Designing a minibinder against a Notoacmeibacter hemerythrin-like protein

The site on this hemerythrin-like domain-containing protein from Notoacmeibacter poses a problem of mixed chemistry. Its mostly helical surface sets phenylalanine, isoleucine and methionine among histidines and glutamines, so a binder has to cover nonpolar side chains without stranding the polar groups beside them. All structures here are computed, and each effect on binding is a judgement drawn from a predicted interface, not a measurement.

Target sequence: MDDLDETARPPVPKFDSEPAQRAGSRHLQAIHEHHRRQLSGLKRMFAEMEQGAISPEEMAAATQNLSMTGNLRRFGTLCGQECQALVFHHQIEDGAMYPQLQRSDELNAVISQLMAEHQIVHAQIVALWEATTAFLETPSDTVRREKLGQAIERLEKTVLSHFGYEEDALLDAIDHYGVMI

Starting minibinder, 71 residues: SKNEEELKRIKEDFKRRAKNIIKIYKQISKAYRETDNPEYRRLLREYMGWLMRSFVALVKDFIREWEEAKS

Predicted starting complex, target first:
């Protein structure tokens, strides 16, 4: 099952003093905010496409319309780009950022949990890719549309929870150890 | 000796982490060349910059660890 278990999250590390500067943590937060906006935008774009289709017959007619074909293509492109960007983001964290933060048993436990959460997000990205492909092949199919909507909501929920935990657990550590992002 | 084993571990860890950063950079660079979307290109360039700074940090850490293990 590819859902987060928020109860598996180890304690958030604490530091006794404020770091001298917060450039690294602010940069990570800016990257996370970009992804939050992109996922929200994809969700909104999909909802707008749904509002324009009421029945299977009307959806089939809409897919013959040039503007609906253009909207479907734009959605598919942007969805694929955000999914790829999320995979890249987690690869950079796993391969470049997290190794700089493995400074204690408490931080190692947090990082191990975060890396496990990345695998869950990546599985949901694959599910979203499959649902998007199936939807674009037959946009009039209400089951495929519903599954795509569910996959989008599931991924957004998971990513928002994951980013929140990562920020709670690592922003102080990033700045304390002077990690550049 | 003990120093030789420690130096070997430091070197192998550096090689593994450097190879991984280069691999990720190449994948992002490919995506950058394949897209016309200016907002996506900007993000991918930011990611490449992040990796470059991380690589500099990795080299500095390697040099420090190597010198400490030799002394």
């Amino acid at each position: 099952m590819d859902d987060l278990d928020e109860t598996a999250r180890p304690p958030v590390p604490k530091f006794d003093s404020e770091p001298a500067q917060r450039a690294g943590s602010r940069h990570l937060q800016a990257i996370h905010e970009h992804h939050r906006r992109q996922l929200s935008g994809l969700k909104r774009m999909f909802a707008e496409m749904e509002q324009g289709a009421i029945s299977p017959e009307e959806m089939a007619a809409a897919t013959q319309n040039l503007s609906m074909t253009g909207n479907l293509r734009r959605f598919g492109t942007l969805c694929g780009q955000e999914c790829q960007a999320l995979v890249f983001h987690h690869q950079i964290e796993d391969g470049a950022m997290y190794p700089q933060l493995q400074r204690s048993d408490e931080l190692n436990a947090v990082i191990s949990q975060l890396m496990a959460e990345h695998q869950i997000v990546h599985a949901q990205i694959v599910a979203l890719w499959e649902a998007t492909t199936a939807f674009l092949e037959t946009p009039s199919d209400t089951v495929r549309r519903e599954k795509l909507g569910q996959a989008i909501e599931r991924l957004e929920k998971t990513v928002l929870s994951h980013f929140g935990y990562e920020e709670d657990a690592l922003l102080d550590a990033i700045d304390h150890y002077g990690v550049m992002i | 000796s003990k120093n030789e084993e420690e130096l070997k571990r430091i070197k192998e860890d550096f090689k593994r982490r450097a190879k991984n950063i280069i691999k990720i950079y190449k994948q992002i660079s490919k995506a950058y060349r394949e897209t016309d979307n200016p907002e996506y290109r900007r993000l991918l360039r930011e990611y490449m910059g992040w990796l470059m700074r991380s690589f500099v940090a990795l080299v500095k850490d390697f040099i420090r660890e190597w010198e400490e293990a030799k002394s």

The binder meets the target with two helices and the loop between them. From its first helix, I21, I24, I28 and A31 lie along target F88, Q91, I92 and A96. Its loop residues T35 and N37 hydrogen bond to target Q81. Its second helix runs from Y40, beside target Q81, to R53 at the target's C terminus. Each mutant is made from the best design so far, called the parent, and compared with it.

1. Once Q27E and Y47Q are in the sequence, affinity is predicted to be much lower. Binder Y47 lies against target I31, A85, F88, H89 and I92 and hydrogen bonds to H35. Glutamine manages only contact with I92 and a bond to the A85 backbone. Binder E27 gains a hydrogen bond to target Q91, which Q27 only grazes. The lost ring is the likelier cause, though this pair cannot separate the two effects.

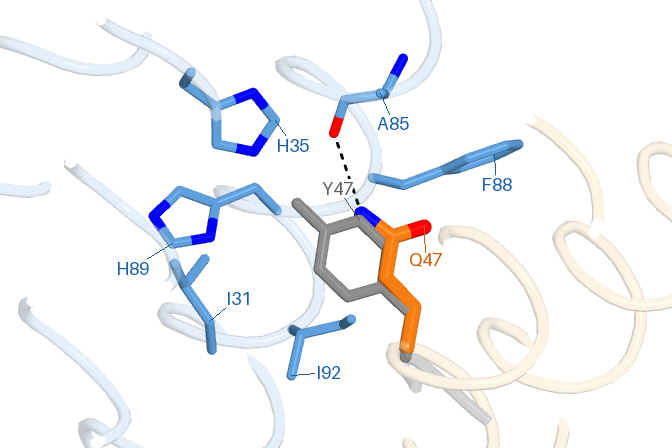
Close-up of Y47Q, with the old side chain gray, the new one orange, and target I31, H35, A85, F88, H89 and I92 blue. These views use one predicted model apiece and draw its polar contacts as dashes; the description keeps to bonds found in a majority of the models.

2. It would seem that I28A with Y40H leaves predicted affinity far lower. In the parent, I28 covers target F88 and I92, while Y40 rests on target Q81 and A85 and hydrogen bonds to Q84 and the Q81 backbone. Neither smaller replacement holds a contact, and the binder docks differently. Either loss could be responsible.

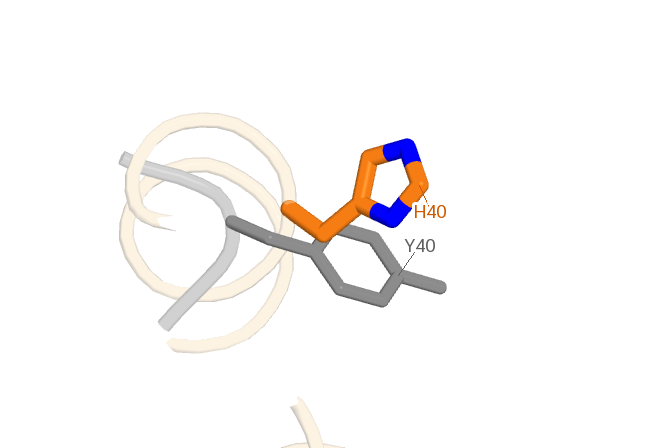
Close-up of Y40H, with the parent superimposed on the mutant's pose.

3. Introducing Y47M into the binder sharply decreases its computed affinity. Methionine is hydrophobic, but has neither a flat ring to set against target F88 and H89 nor a hydroxyl for H35. It finds no lasting partner and the pose changes, suggesting that nonpolar character alone is not enough here.

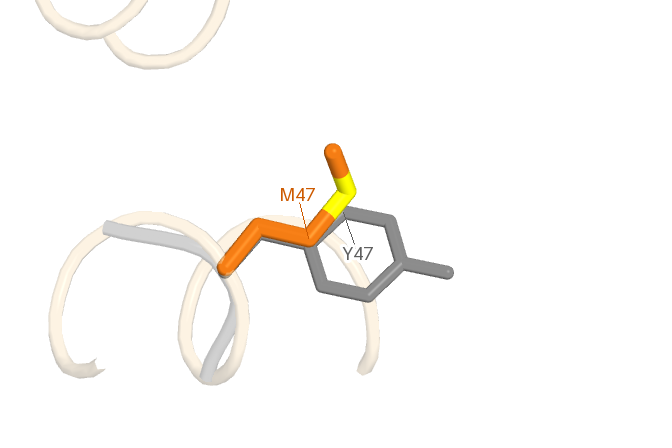
Close-up of Y47M, with the parent overlaid on the mutant's pose.

4. With N20Y and L43K in place, the target is predicted to be engaged less well than by the parent. Binder N20 only brushes target G95, whereas L43 leans on target H34. The mutant sits differently, with neither new residue in stable contact. A charged lysine may be a poor neighbour for the histidine, but the added tyrosine could also contribute.

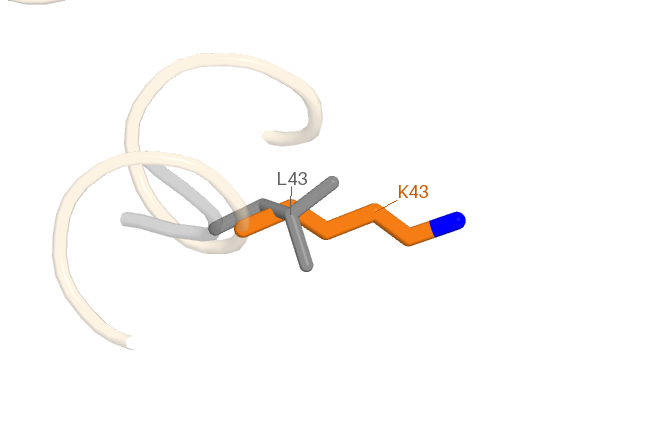
Close-up of L43K, with the parent aligned to the mutant's pose.

5. Once Q27E and Y40F are introduced, the modelled interaction weakens greatly. Phenylalanine keeps the ring of binder Y40 but lacks its hydroxyl, and the hydrogen bonds to target Q81 and Q84 disappear. The binder takes another pose, in which neither F40 nor E27 settles on the target. The missing hydroxyl is a plausible cause, although it is not isolated here.

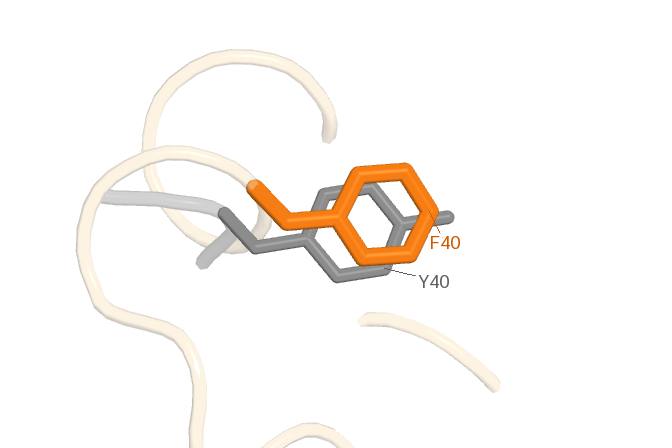
Close-up of Y40F, with the parent superimposed on the mutant's pose.

6. The mutant carrying L51M and R53K shows poorer predicted binding. Binder M51 keeps the leucine's contact with target I92 and adds A96. Binder K53, like the arginine, touches target M180 and hydrogen bonds to the I181 backbone, and it also rests against I181. These contacts do not explain the decline.

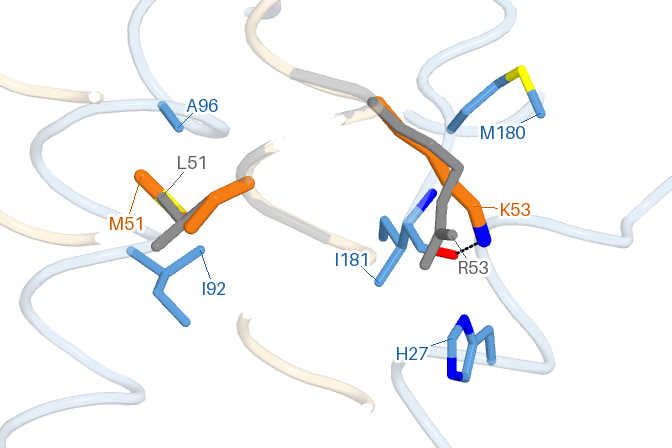
Close-up of R53K and L51M with target H27, I92, A96, M180 and I181.

7. Once S54M is in the sequence, affinity is expected to be much lower. The binder's small serine sits just within reach of target A96, Q100 and M180. Methionine makes no firm contact with them, and the binder shifts. There may be too little room for a long side chain.

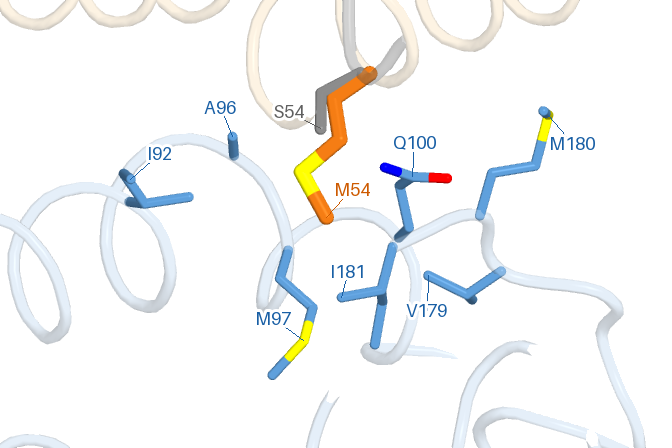
Close-up of S54M with target I92, A96, M97, Q100, V179, M180 and I181.

8. It would seem that Y40T with Y47V leaves computed affinity far lower. Both binder tyrosines give way to short, branched residues, which probably cannot span the distance to target Q81 and Q84 or to H35 and H89. The contacts at both positions vanish as the binder adopts another placement.

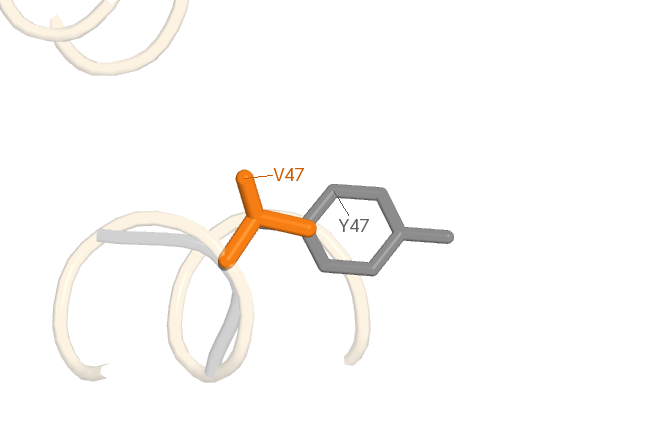
Close-up of Y47V, with the parent overlaid on the mutant's pose.

9. Introducing I28A and W50Y decreases the binder's predicted affinity. Its W50 spreads across target I31, H89, I92, E93, M97 and I181, and its I28 covers F88 and I92. In the altered pose, neither replacement keeps hold of the target. Reduced nonpolar surface is a reasonable explanation, but each substitution's share is unknown.

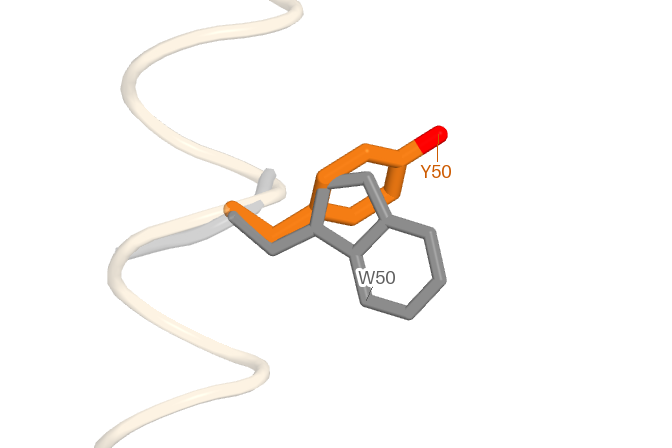
Close-up of W50Y, with the parent aligned to the mutant's pose.

10. With Q27E in place, the target is predicted to be engaged better than by the parent. Glutamate only skims target F88 and Q91, as glutamine does, so the contacts offer no reason for the gain. The result does suggest that the tyrosine substitutions account for the losses in mutants 1 and 5. Q27E is carried forward, and this mutant replaces the starting design as parent.

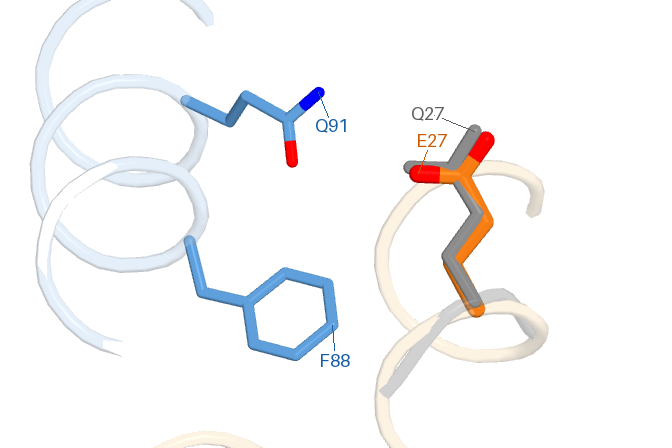
Close-up of Q27E with target F88 and Q91.

11. Once N37S and E46Q are introduced, the computed interaction weakens severely. Binder N37 hydrogen bonds to target Q81, while E46 lies at the fringe of target H27 and I31. Neither replacement makes a lasting contact, the binder shifts, and its T35 also loses a bond to Q81. Serine may be too short to hold the loop in place, though removing the charge at position 46 could matter too.

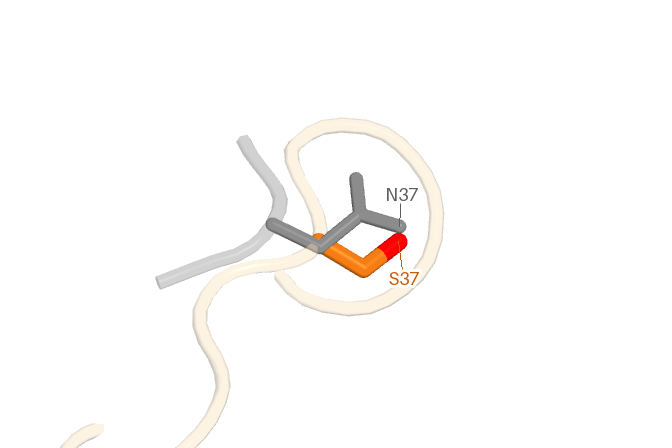
Close-up of N37S, with the parent superimposed on the mutant's pose.

12. It would seem that I21L with I28M leaves modelled affinity much lower. The parent's I21 meets target A96 and its I28 meets F88 and I92, and these contacts are gone in the mutant's different pose. Both replacements are still hydrophobic, so the shape of isoleucine may matter at one or both positions.

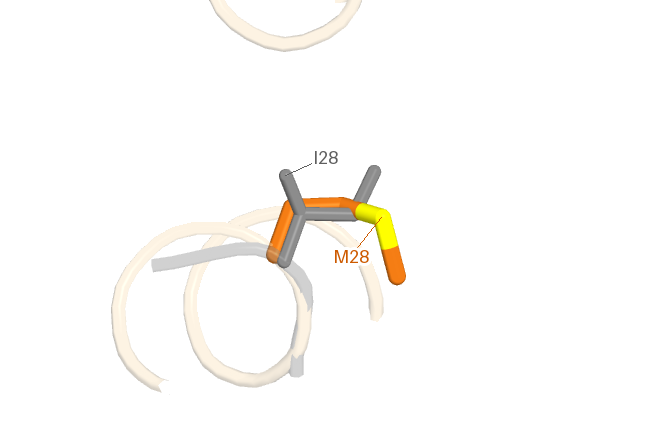
Close-up of I28M, with the parent overlaid on the mutant's pose.

13. Introducing Y40N and L43Y greatly decreases the binder's expected affinity. The binder docks another way, losing the contacts of position 40 with target Q81, Q84 and A85 and of position 43 with H34. Asparagine can form hydrogen bonds but probably lacks the reach, while tyrosine may be too bulky for the leucine's place.

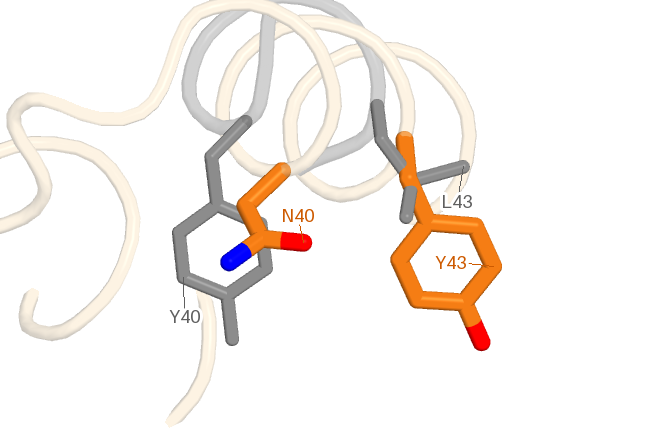
Close-up of Y40N and L43Y, with the parent aligned to the mutant's pose.

14. The N37D mutant shows far poorer predicted binding. The hydrogen bond to target Q81 is lost and the pose changes. Aspartate is about the size of asparagine, but is charged and has no side-chain hydrogen bond donor. Together with mutant 11, this suggests that the binder's loop needs a neutral donor of sufficient length.

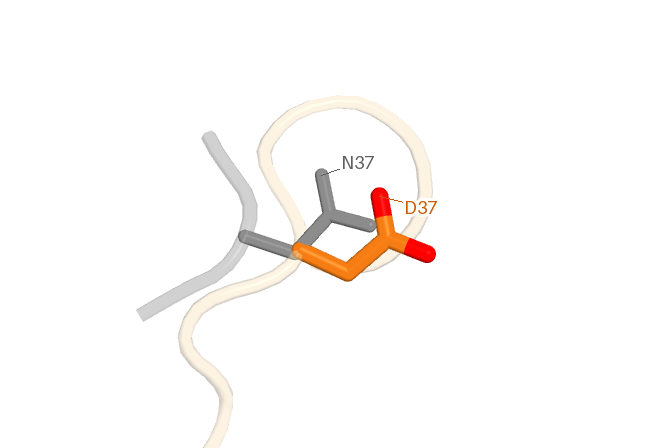
Close-up of N37D, with the parent superimposed on the mutant's pose.

15. Once N20R and A31V are in the sequence, affinity is predicted to be higher. Where binder N20 hardly reaches target G95, arginine lies against both D94 and G95, possibly helped by the aspartate's opposite charge. Binder V31 keeps the alanine's contact with target F88 and extends to Q84. Both enlarge the interface, and neither can be credited alone. They join Q27E in the new parent.

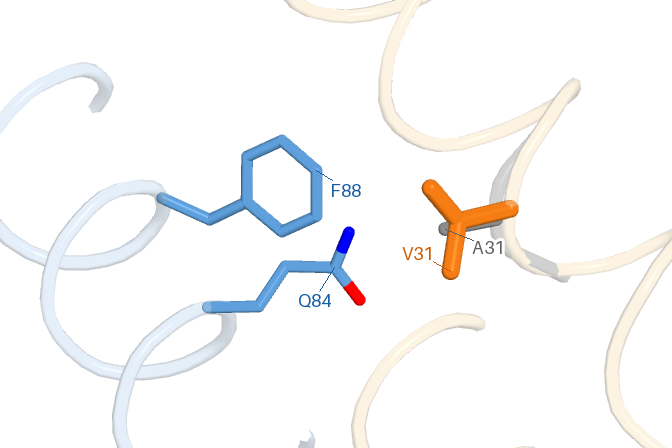
Close-up of A31V with target Q84 and F88.

16. With Y47M in place, the target is engaged far worse than by the new parent, according to the prediction. As in mutant 3, the pose changes and position 47 loses its bond to target H35 and its packing against I31, F88, H89 and I92. The gains on the binder's first helix apparently cannot make up for this tyrosine.

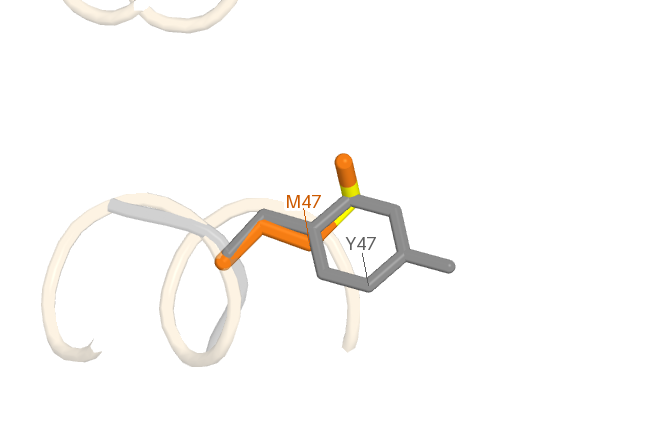
Close-up of Y47M, with the current parent overlaid on the mutant's pose.

17. Once Y40F is introduced on its own, the modelled interaction weakens drastically. The binder settles differently, and F40 retains none of the contacts with target Q81, Q84 and A85. Only a hydroxyl separates this mutant from the parent, which supports the inference that the tyrosine's hydrogen bonds help fix the pose.

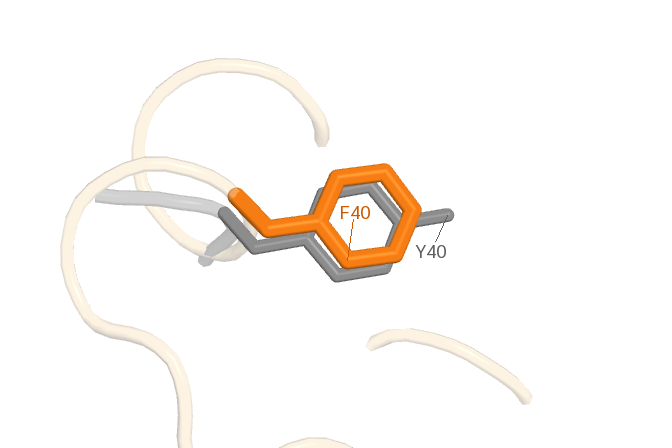
Close-up of Y40F, with the current parent aligned to the mutant's pose.

18. The L43E mutant shows much poorer computed binding. The leucine's contact with target H34 is lost and the binder lies in another pose. Lysine and tyrosine here also accompany losses, though with second substitutions. The histidine ring therefore seems best matched by an aliphatic neighbour.

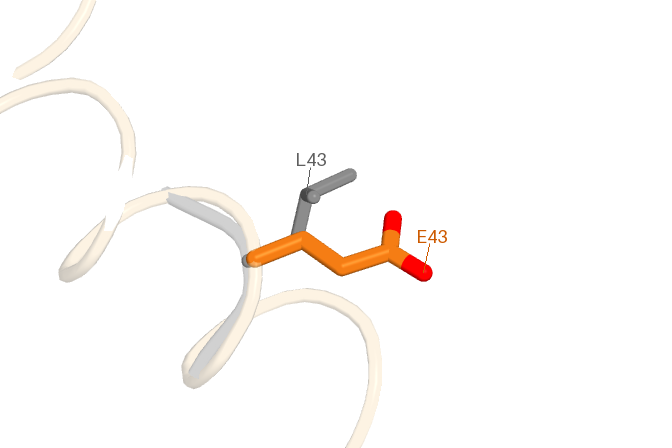
Close-up of L43E, with the parent superimposed on the mutant's pose.

The best design overall is mutant 15, which carries N20R, Q27E and A31V. It is predicted to bind better than the starting design, and its interface is modelled with confidence.

Final sequence: SKNEEELKRIKEDFKRRAKRIIKIYKEISKVYRETDNPEYRRLLREYMGWLMRSFVALVKDFIREWEEAKS

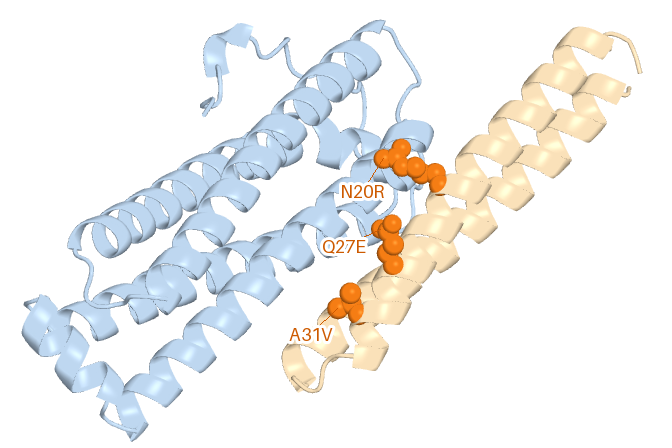
The whole final complex, with the target pale blue, the binder pale orange and the side chains that differ from the start as orange spheres.

The predictions favor a binder whose second helix pairs aromatic packing with hydrogen bonding. Its Y40 bonds to target Q81 and Q84, and its Y47 bonds to H35 while covering I31, F88, H89 and I92. Every mutant that replaces either tyrosine fares much worse. The predictions also favor asparagine at binder position 37 for target Q81, and leucine at 43 for H34.

Binder W50, I21, I28 and L51 supply further nonpolar packing, and R53 holds the target's C-terminal backbone. These are best retained, although they are only tested in paired substitutions. Along the first helix, the favored additions are glutamate at 27 and the combination of arginine at 20, beside target D94, with valine at 31, beside Q84 and F88. The changes to avoid are shrinking either tyrosine or removing its hydroxyl, placing a charge at binder position 37 or 43, and putting a long side chain such as methionine at 54.